A histidine ringed by methionines marks this site on pseudoazurin, a copper-binding electron carrier from Pseudomonadota. A helical minibinder of 63 residues lies against the loops that form the site. All structures and outcomes here are computed rather than measured, so real binding may differ.

Target sequence: MKKLALTLLITLFALTAFSEEHTVKMLNAGKEGMMVFEPAVLSIKKGDTVKFIATDMSHNSSSVEGMIPDGAEPWIGGLSQNVEVTLTKEGVYVYQCTPHNMMAMIGVIKVESSANLMQVKQKAESYKKTFLMNQERLDNYLSQI

Starting binder: MSERERQRERTKKQIREKAKEILKKSKDPYIRTVVYDILRLIYNPKLTLEDVQEFLEALKKLL

In silico complex, binder last:
Amino acid sequence: MKKLALTLLITLFALTAFSEEHTVKMLNAGKEGMMVFEPAVLSIKKGDTVKFIATDMSHNSSSVEGMIPDGAEPWIGGLSQNVEVTLTKEGVYVYQCTPHNMMAMIGVIKVESSANLMQVKQKAESYKKTFLMNQERLDNYLSQI
Amino acid sequence: MSERERQRERTKKQIREKAKEILKKSKDPYIRTVVYDILRLIYNPKLTLEDVQEFLEALKKLL
């Protein structure tokens, strides 16, 4: 009786936890240096929401073209505005602060799996050429997923 | 005032000089945005000498 009730309770929690909200701050300075998202590397489940918070002004969050899973919806957040994105496609998403992409103000989200990681790494080689600083940042983030 | 702090202030002066040069030569609004953001950031009291030096090197790449 107790074992069956515990098993049912665990199963019910799994069934009710289909979506979570994750917070990412947009900062002038953080643990990884200047012009950062925190956390900059995030692993989430399919259907979870990421809320980008304009903690510091003059930042946005926008997906990087060609560096999200095939069929995923891209996003372009407003400058100095909070933005929420719900991610339903599995894979690796690279995003940036559009005005600060040359400073490598970027982040990485993994939804469930990293099946497209090799494609993302290949495109990262040309994307990184636009960076004026923080040249190793993207590779470091991609190594963590 | 420490030697590191003196060097940080000299580097900020170089940043302001390079920023003026870039803004005279470039009409690209993307480049101008980066330059103006650096100019605002150098007054952040949390910046280290290394942070300020990296900003200067980034501006040199824009010239």

The binder's helix 2 faces target H100, M34, M35, M102 and M103, while helix 3 runs past target L132, M133 and N134. Each step makes one or two replacements in the incumbent, the best binder so far, and is judged against it. Replaced residues always belong to the binder.

Q: D51 in helix 3 only grazes target M34. How does binding shift, if at all, with D51R?

A: It is not predicted to shift appreciably, and D51 stays. Arginine rests against M34, but that closer contact apparently adds little.

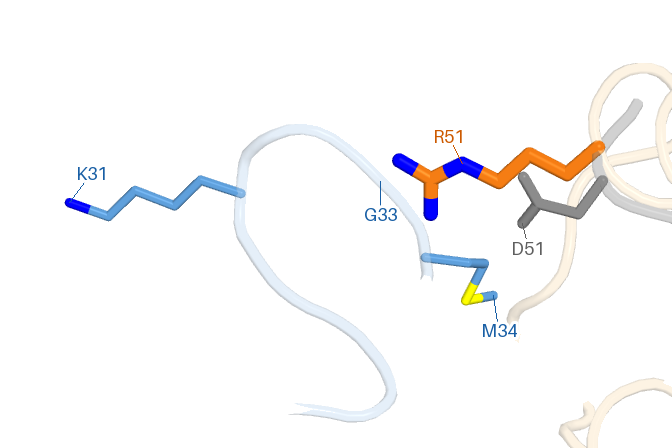
D51R, with the old side chain gray, the new one orange, and target K31, G33 and M34 blue. Dashes in these pictures mark polar contacts in a single prediction; a bond that most other predictions lack is treated as absent in the text.

Q: E54 in helix 3 lies against target M133 and hydrogen-bonds to the backbone of target N134. Is the binder worse after E54L?

A: Yes, it is predicted to bind worse. No reliable pose emerges, perhaps because leucine cannot supply that hydrogen bond.

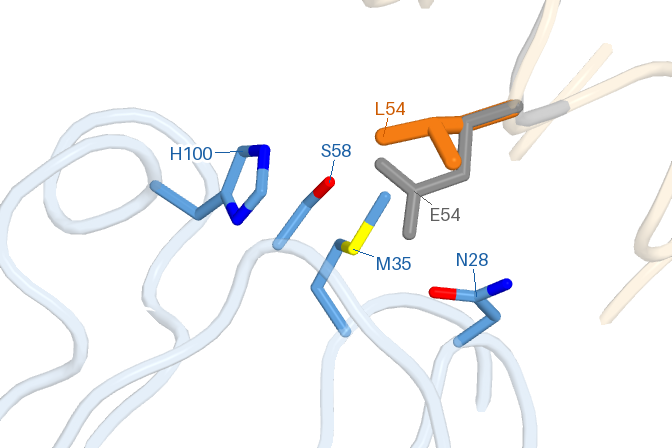
E54L, with the old binder overlaid on the new pose, near target N28, M35, S58 and H100.

Q: L41 in helix 2 nestles among target N28, M34 and M35. What is the likely effect of L41F?

A: A predicted gain in binding, making this the incumbent. Phenylalanine contacts both methionines, whose flexible, sulfur-bearing side chains may suit an aromatic ring in this version of the binder.

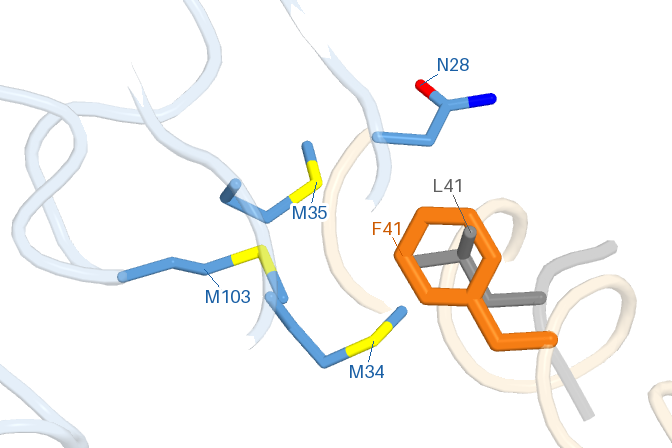
L41F among target N28, M34, M35 and M103.

Q: In helix 3, E54 holds target M133 and N134, while K61 touches target L132 and hydrogen-bonds to its backbone. How does binding shift with E54L and K61T?

A: Predicted binding shifts downward, and the pose is uncertain. Removing both side chains that bond to this loop's backbone may loosen the helix's hold.

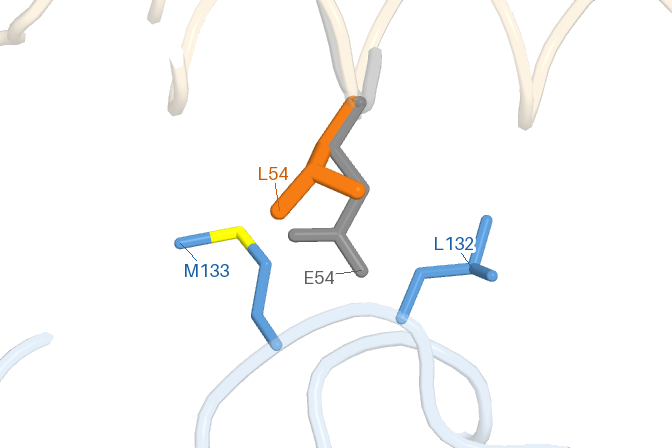
E54L, with the old binder overlaid on the new pose, near target L132 and M133.

Q: I22 in helix 1 has no lasting target contact, and D37 in helix 2 hydrogen-bonds to target H100. Is the binder worse after I22V and D37S?

A: No, it is predicted to bind better, and both replacements carry forward. V22 stays off the interface, S37 keeps the bond, and binder Y30 gains contacts with target N101 and M102. A small, neutral partner may suit the histidine's greasy surroundings, though neither replacement is tested alone.

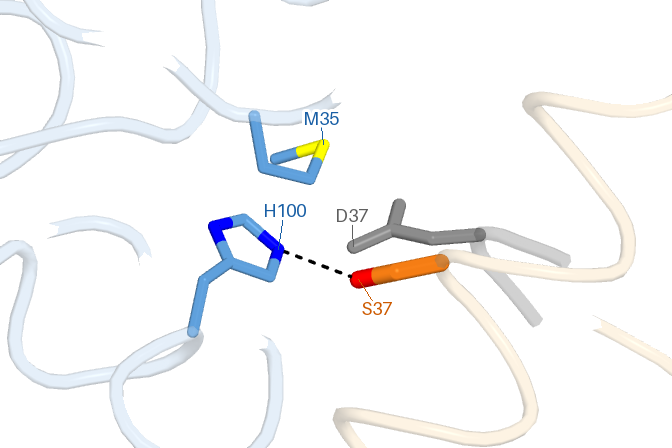
D37S beside target M35 and H100.

Q: Loop residue L47 leans on target M34, and L62 in helix 3 on target L132. What is the likely effect of L47V with L62Y?

A: A large predicted loss in binding, with no dependable pose. Valine may be too short or tyrosine too bulky, but their effects cannot be separated.

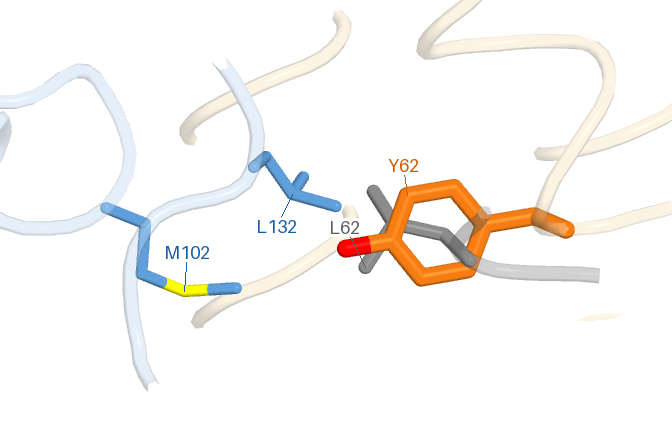
L62Y near target M102 and L132.

Q: Y30 in helix 2 touches target P99, N101 and M102, hydrogen-bonding to N101, and A58 in helix 3 meets target L132. How does binding shift with Y30T and A58N?

A: It shifts sharply downward in the prediction, and the binder cannot be placed with confidence. Losing the ring's contacts could matter, as could pushing a polar amide against L132.

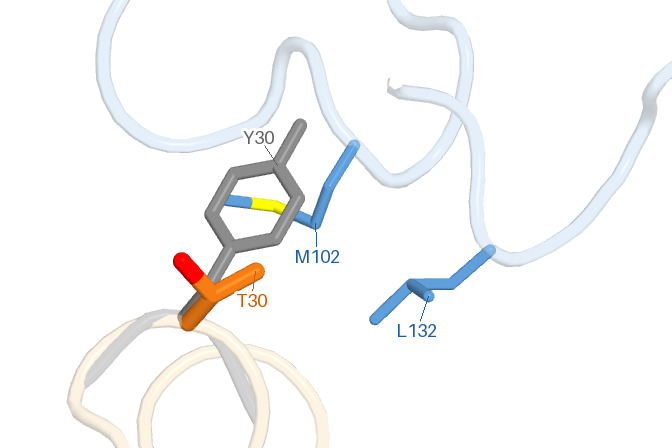
Y30T, with the old binder overlaid on the new pose, near target M102 and L132.

Q: E54 touches target M133 and bonds to the N134 backbone. Is the binder worse after the charge reversal E54R?

A: Yes, modelled binding is worse. Arginine only brushes those residues, probably because it cannot accept a backbone hydrogen bond as glutamate can.

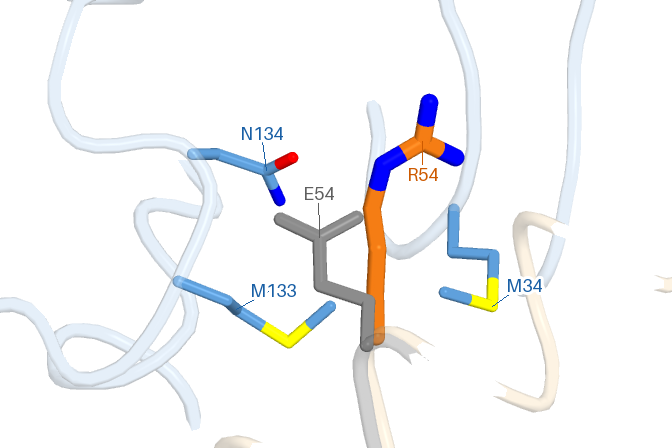
E54R beside target M34, M133 and N134.

Q: D51 skims target M34, and E54 holds target M133 and N134. What is the likely effect of D51T with E54F?

A: A predicted loss in binding. The binder moves, with F54 against target M34, M35, M103 and M133, and T51 making only faint contact. Helix 2 gains backbone bonds to target P99 and T130, but Y30 loses target N101 and M102. The added hydrophobic packing seemingly fails to repay what is lost.

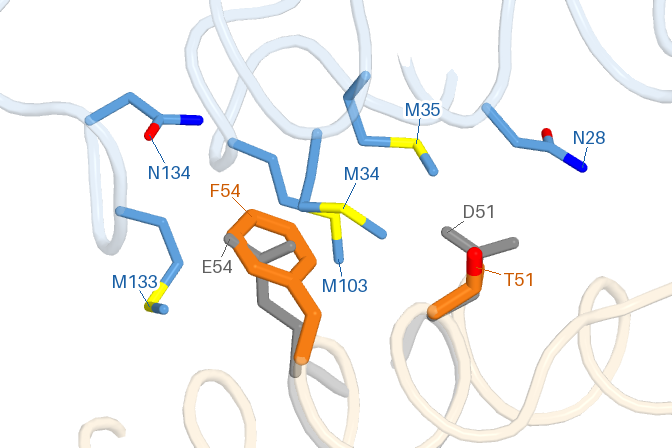
E54F and D51T, with the old binder overlaid on the new pose, near target M34, M35, M103 and M133.

Q: I38 in helix 2 just reaches target M103. How does binding shift with I38M?

A: Computed binding shifts downward. Methionine settles against M103, and binder D51 against target M34, so the contacts do not explain the loss.

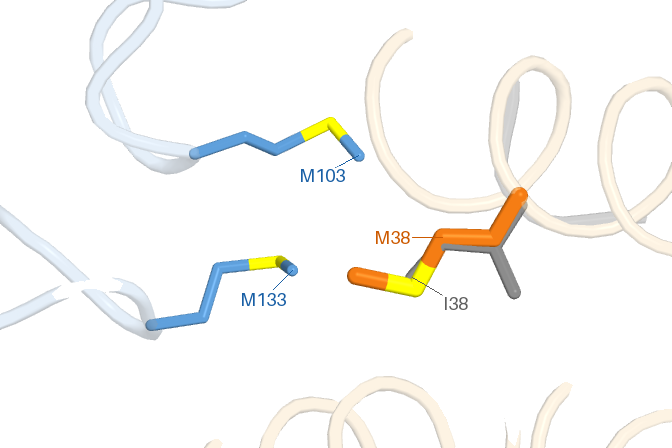
I38M near target M103 and M133.

Q: R40 in helix 2 hydrogen-bonds to target S58, and K61 to the backbone of target L132. Is the binder worse after R40D and K61M?

A: Yes, it is predicted to bind far worse. D40 has no stable target contact, and M61 touches L132 without bonding to it. Either missing hydrogen bond could be responsible.

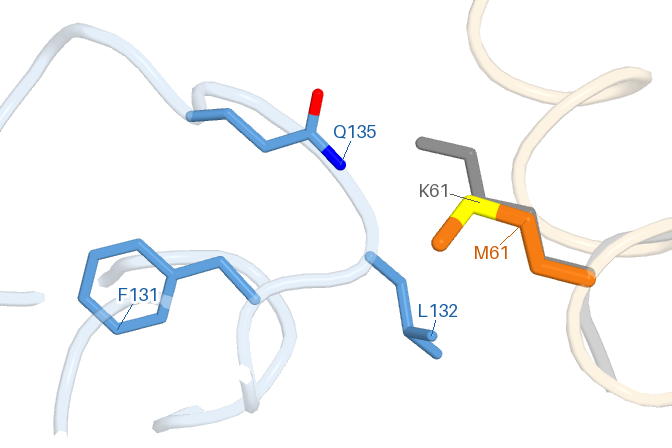
K61M beside target F131, L132 and Q135.

Q: F41 now contacts target N28, M34, M35 and M103. What is the likely effect of F41L?

A: A large predicted gain in binding, giving a new incumbent. Leucine keeps N28, M34 and M35, while binder S37 gains target M103 and binder D51 gains target M34. The earlier preference for phenylalanine is reversed, which suggests that the best size here depends on the background, now including V22 and S37.

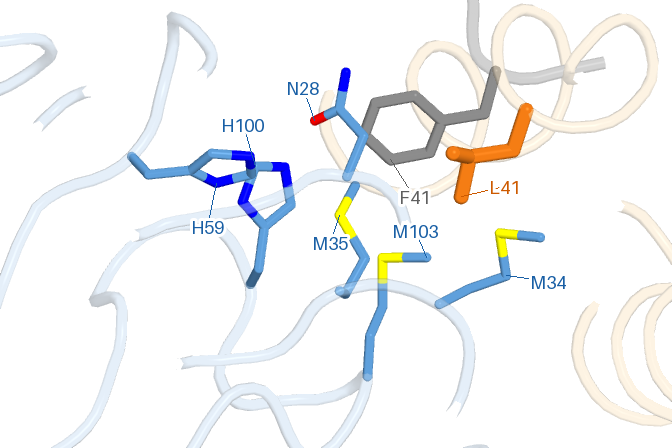
F41L among target N28, M34, M35, H100 and M103.

Q: A58 sits against target L132. How does binding shift with A58V?

A: Predicted binding drops steeply. Valine reaches target M133 as well, but binder E54 loses its bond to target N134, L41 loses target M34, and S37 loses target M103. The branched side chain probably wedges the surfaces apart.

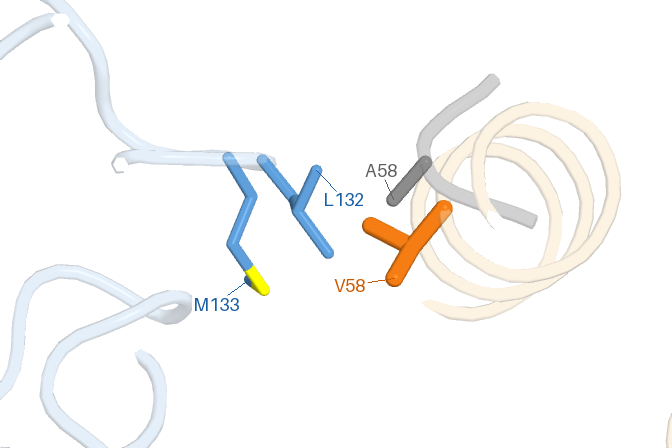
A58V beside target L132 and M133.

Q: Y30 now rests on target P99, and loop residue K46 on target A29. Is the binder worse after Y30L and K46M?

A: No, it is expected to bind about the same, and the incumbent stands. L30 grazes target M102, while M46 keeps the contact with A29. The tyrosine ring appears dispensable in this background.

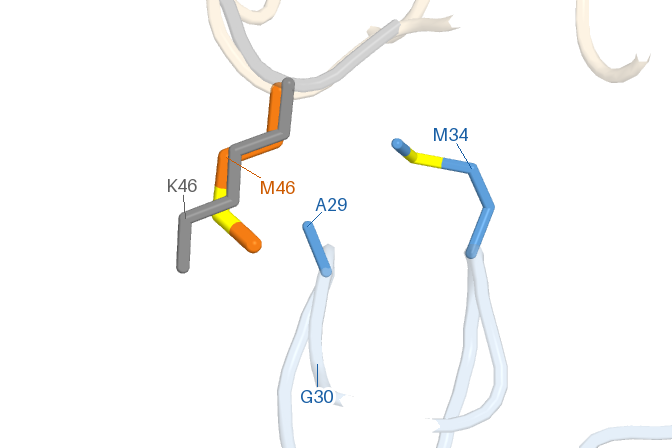
K46M near target A29, G30 and M34.

Q: E54 bonds to target N134, and its neighbour F55 lies against target M34 and M133. What is the likely effect of E54D with F55E?

A: A large loss in computed binding. D54 lacks the bond and scarcely reaches M133, E55 still meets both methionines, and binder L47 trades target M34 for A29. Aspartate's shorter reach and a charge among methionines are both plausible causes.

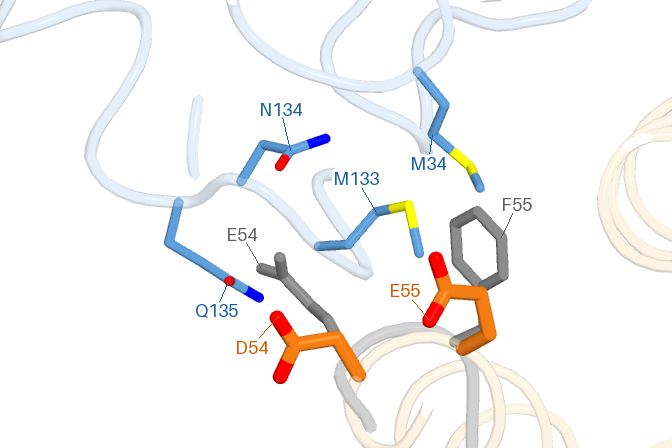
F55E and E54D beside target M34, M133, N134 and Q135.

Q: In helix 2, Y30 touches target P99, and V34 touches target M102 and M103. How does binding shift with Y30T and V34H?

A: It is predicted to fall a long way. T30 only brushes M102, while H34 hydrogen-bonds to the backbones of P99 and M102 and presses on target H100, M102 and M103. Burying a larger, polar ring may cost more than those bonds return, although threonine could share the blame.

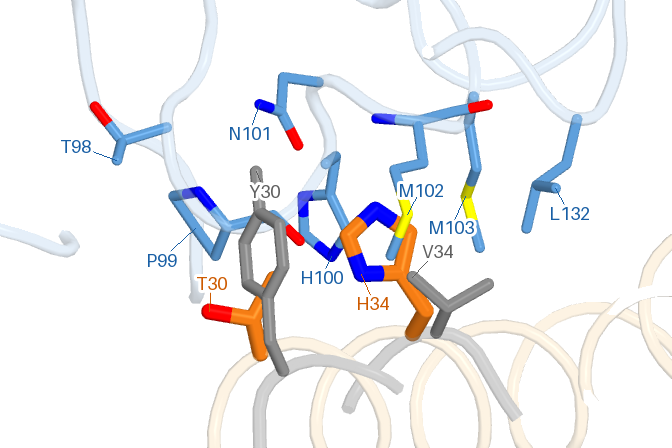
V34H and Y30T near target P99, H100, M102 and M103.

Q: I38 lightly touches target M103 and M133. Is the binder worse after I38Y?

A: Yes, predicted binding is far worse, with no trustworthy pose. Since methionine also fares poorly here, the position may favor a compact side chain.

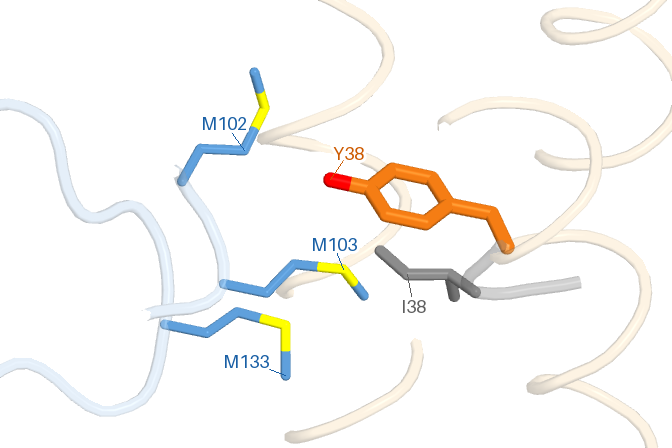
I38Y near target M102, M103 and M133.

Q: Y30 rests on target P99, while V52 in helix 3 has no consistent target contact. What is the likely effect of Y30A with V52A?

A: A predicted gain in binding, and both replacements are kept. A30 skims target M102, A52 stays off the interface, and binder E54 adds packing against target N134. The binder may seat more snugly, but the contacts do not show which replacement helps.

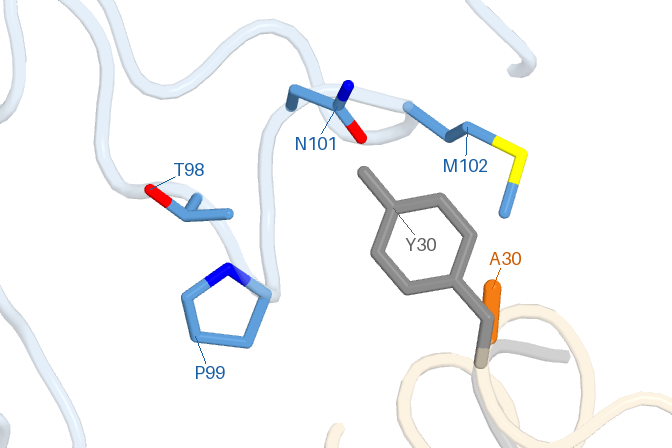
Y30A near target T98, P99, N101 and M102.

This variant is the best overall, with a confidently modelled interface and far better predicted binding than the start. It carries I22V, Y30A, D37S and V52A.

Final binder: MSERERQRERTKKQIREKAKEVLKKSKDPAIRTVVYSILRLIYNPKLTLEDAQEFLEALKKLL

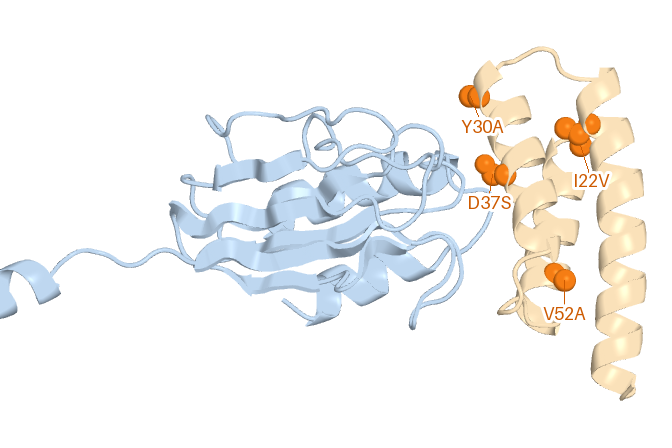
The final complex, with the target pale blue, the binder pale orange, and side chains that differ from the start as orange spheres.

The predictions favor a binder that covers the target's methionines with closely fitted hydrophobic side chains: V34 on target M102 and M103, L41 on target M34 and M35, L47 on target M34, and F55 on target M34 and M133. A small A58 and an aliphatic L62 meet target L132. Hydrogen bonds complete the fit, from S37 to target H100 and from E54 and K61 to the target backbone at N134 and L132. Glutamate at binder position 54 outranks every alternative tried, while position 30 needs no aromatic ring.

The predictions discourage extra bulk at binder positions 38 and 58, and at 41 once V22 and S37 are present. Paired replacements also suggest avoiding a polar ring at 34, a charge at 55, and the joint loss of R40 and K61. On this target, more contact often brings no predicted gain, especially when it costs an existing hydrogen bond.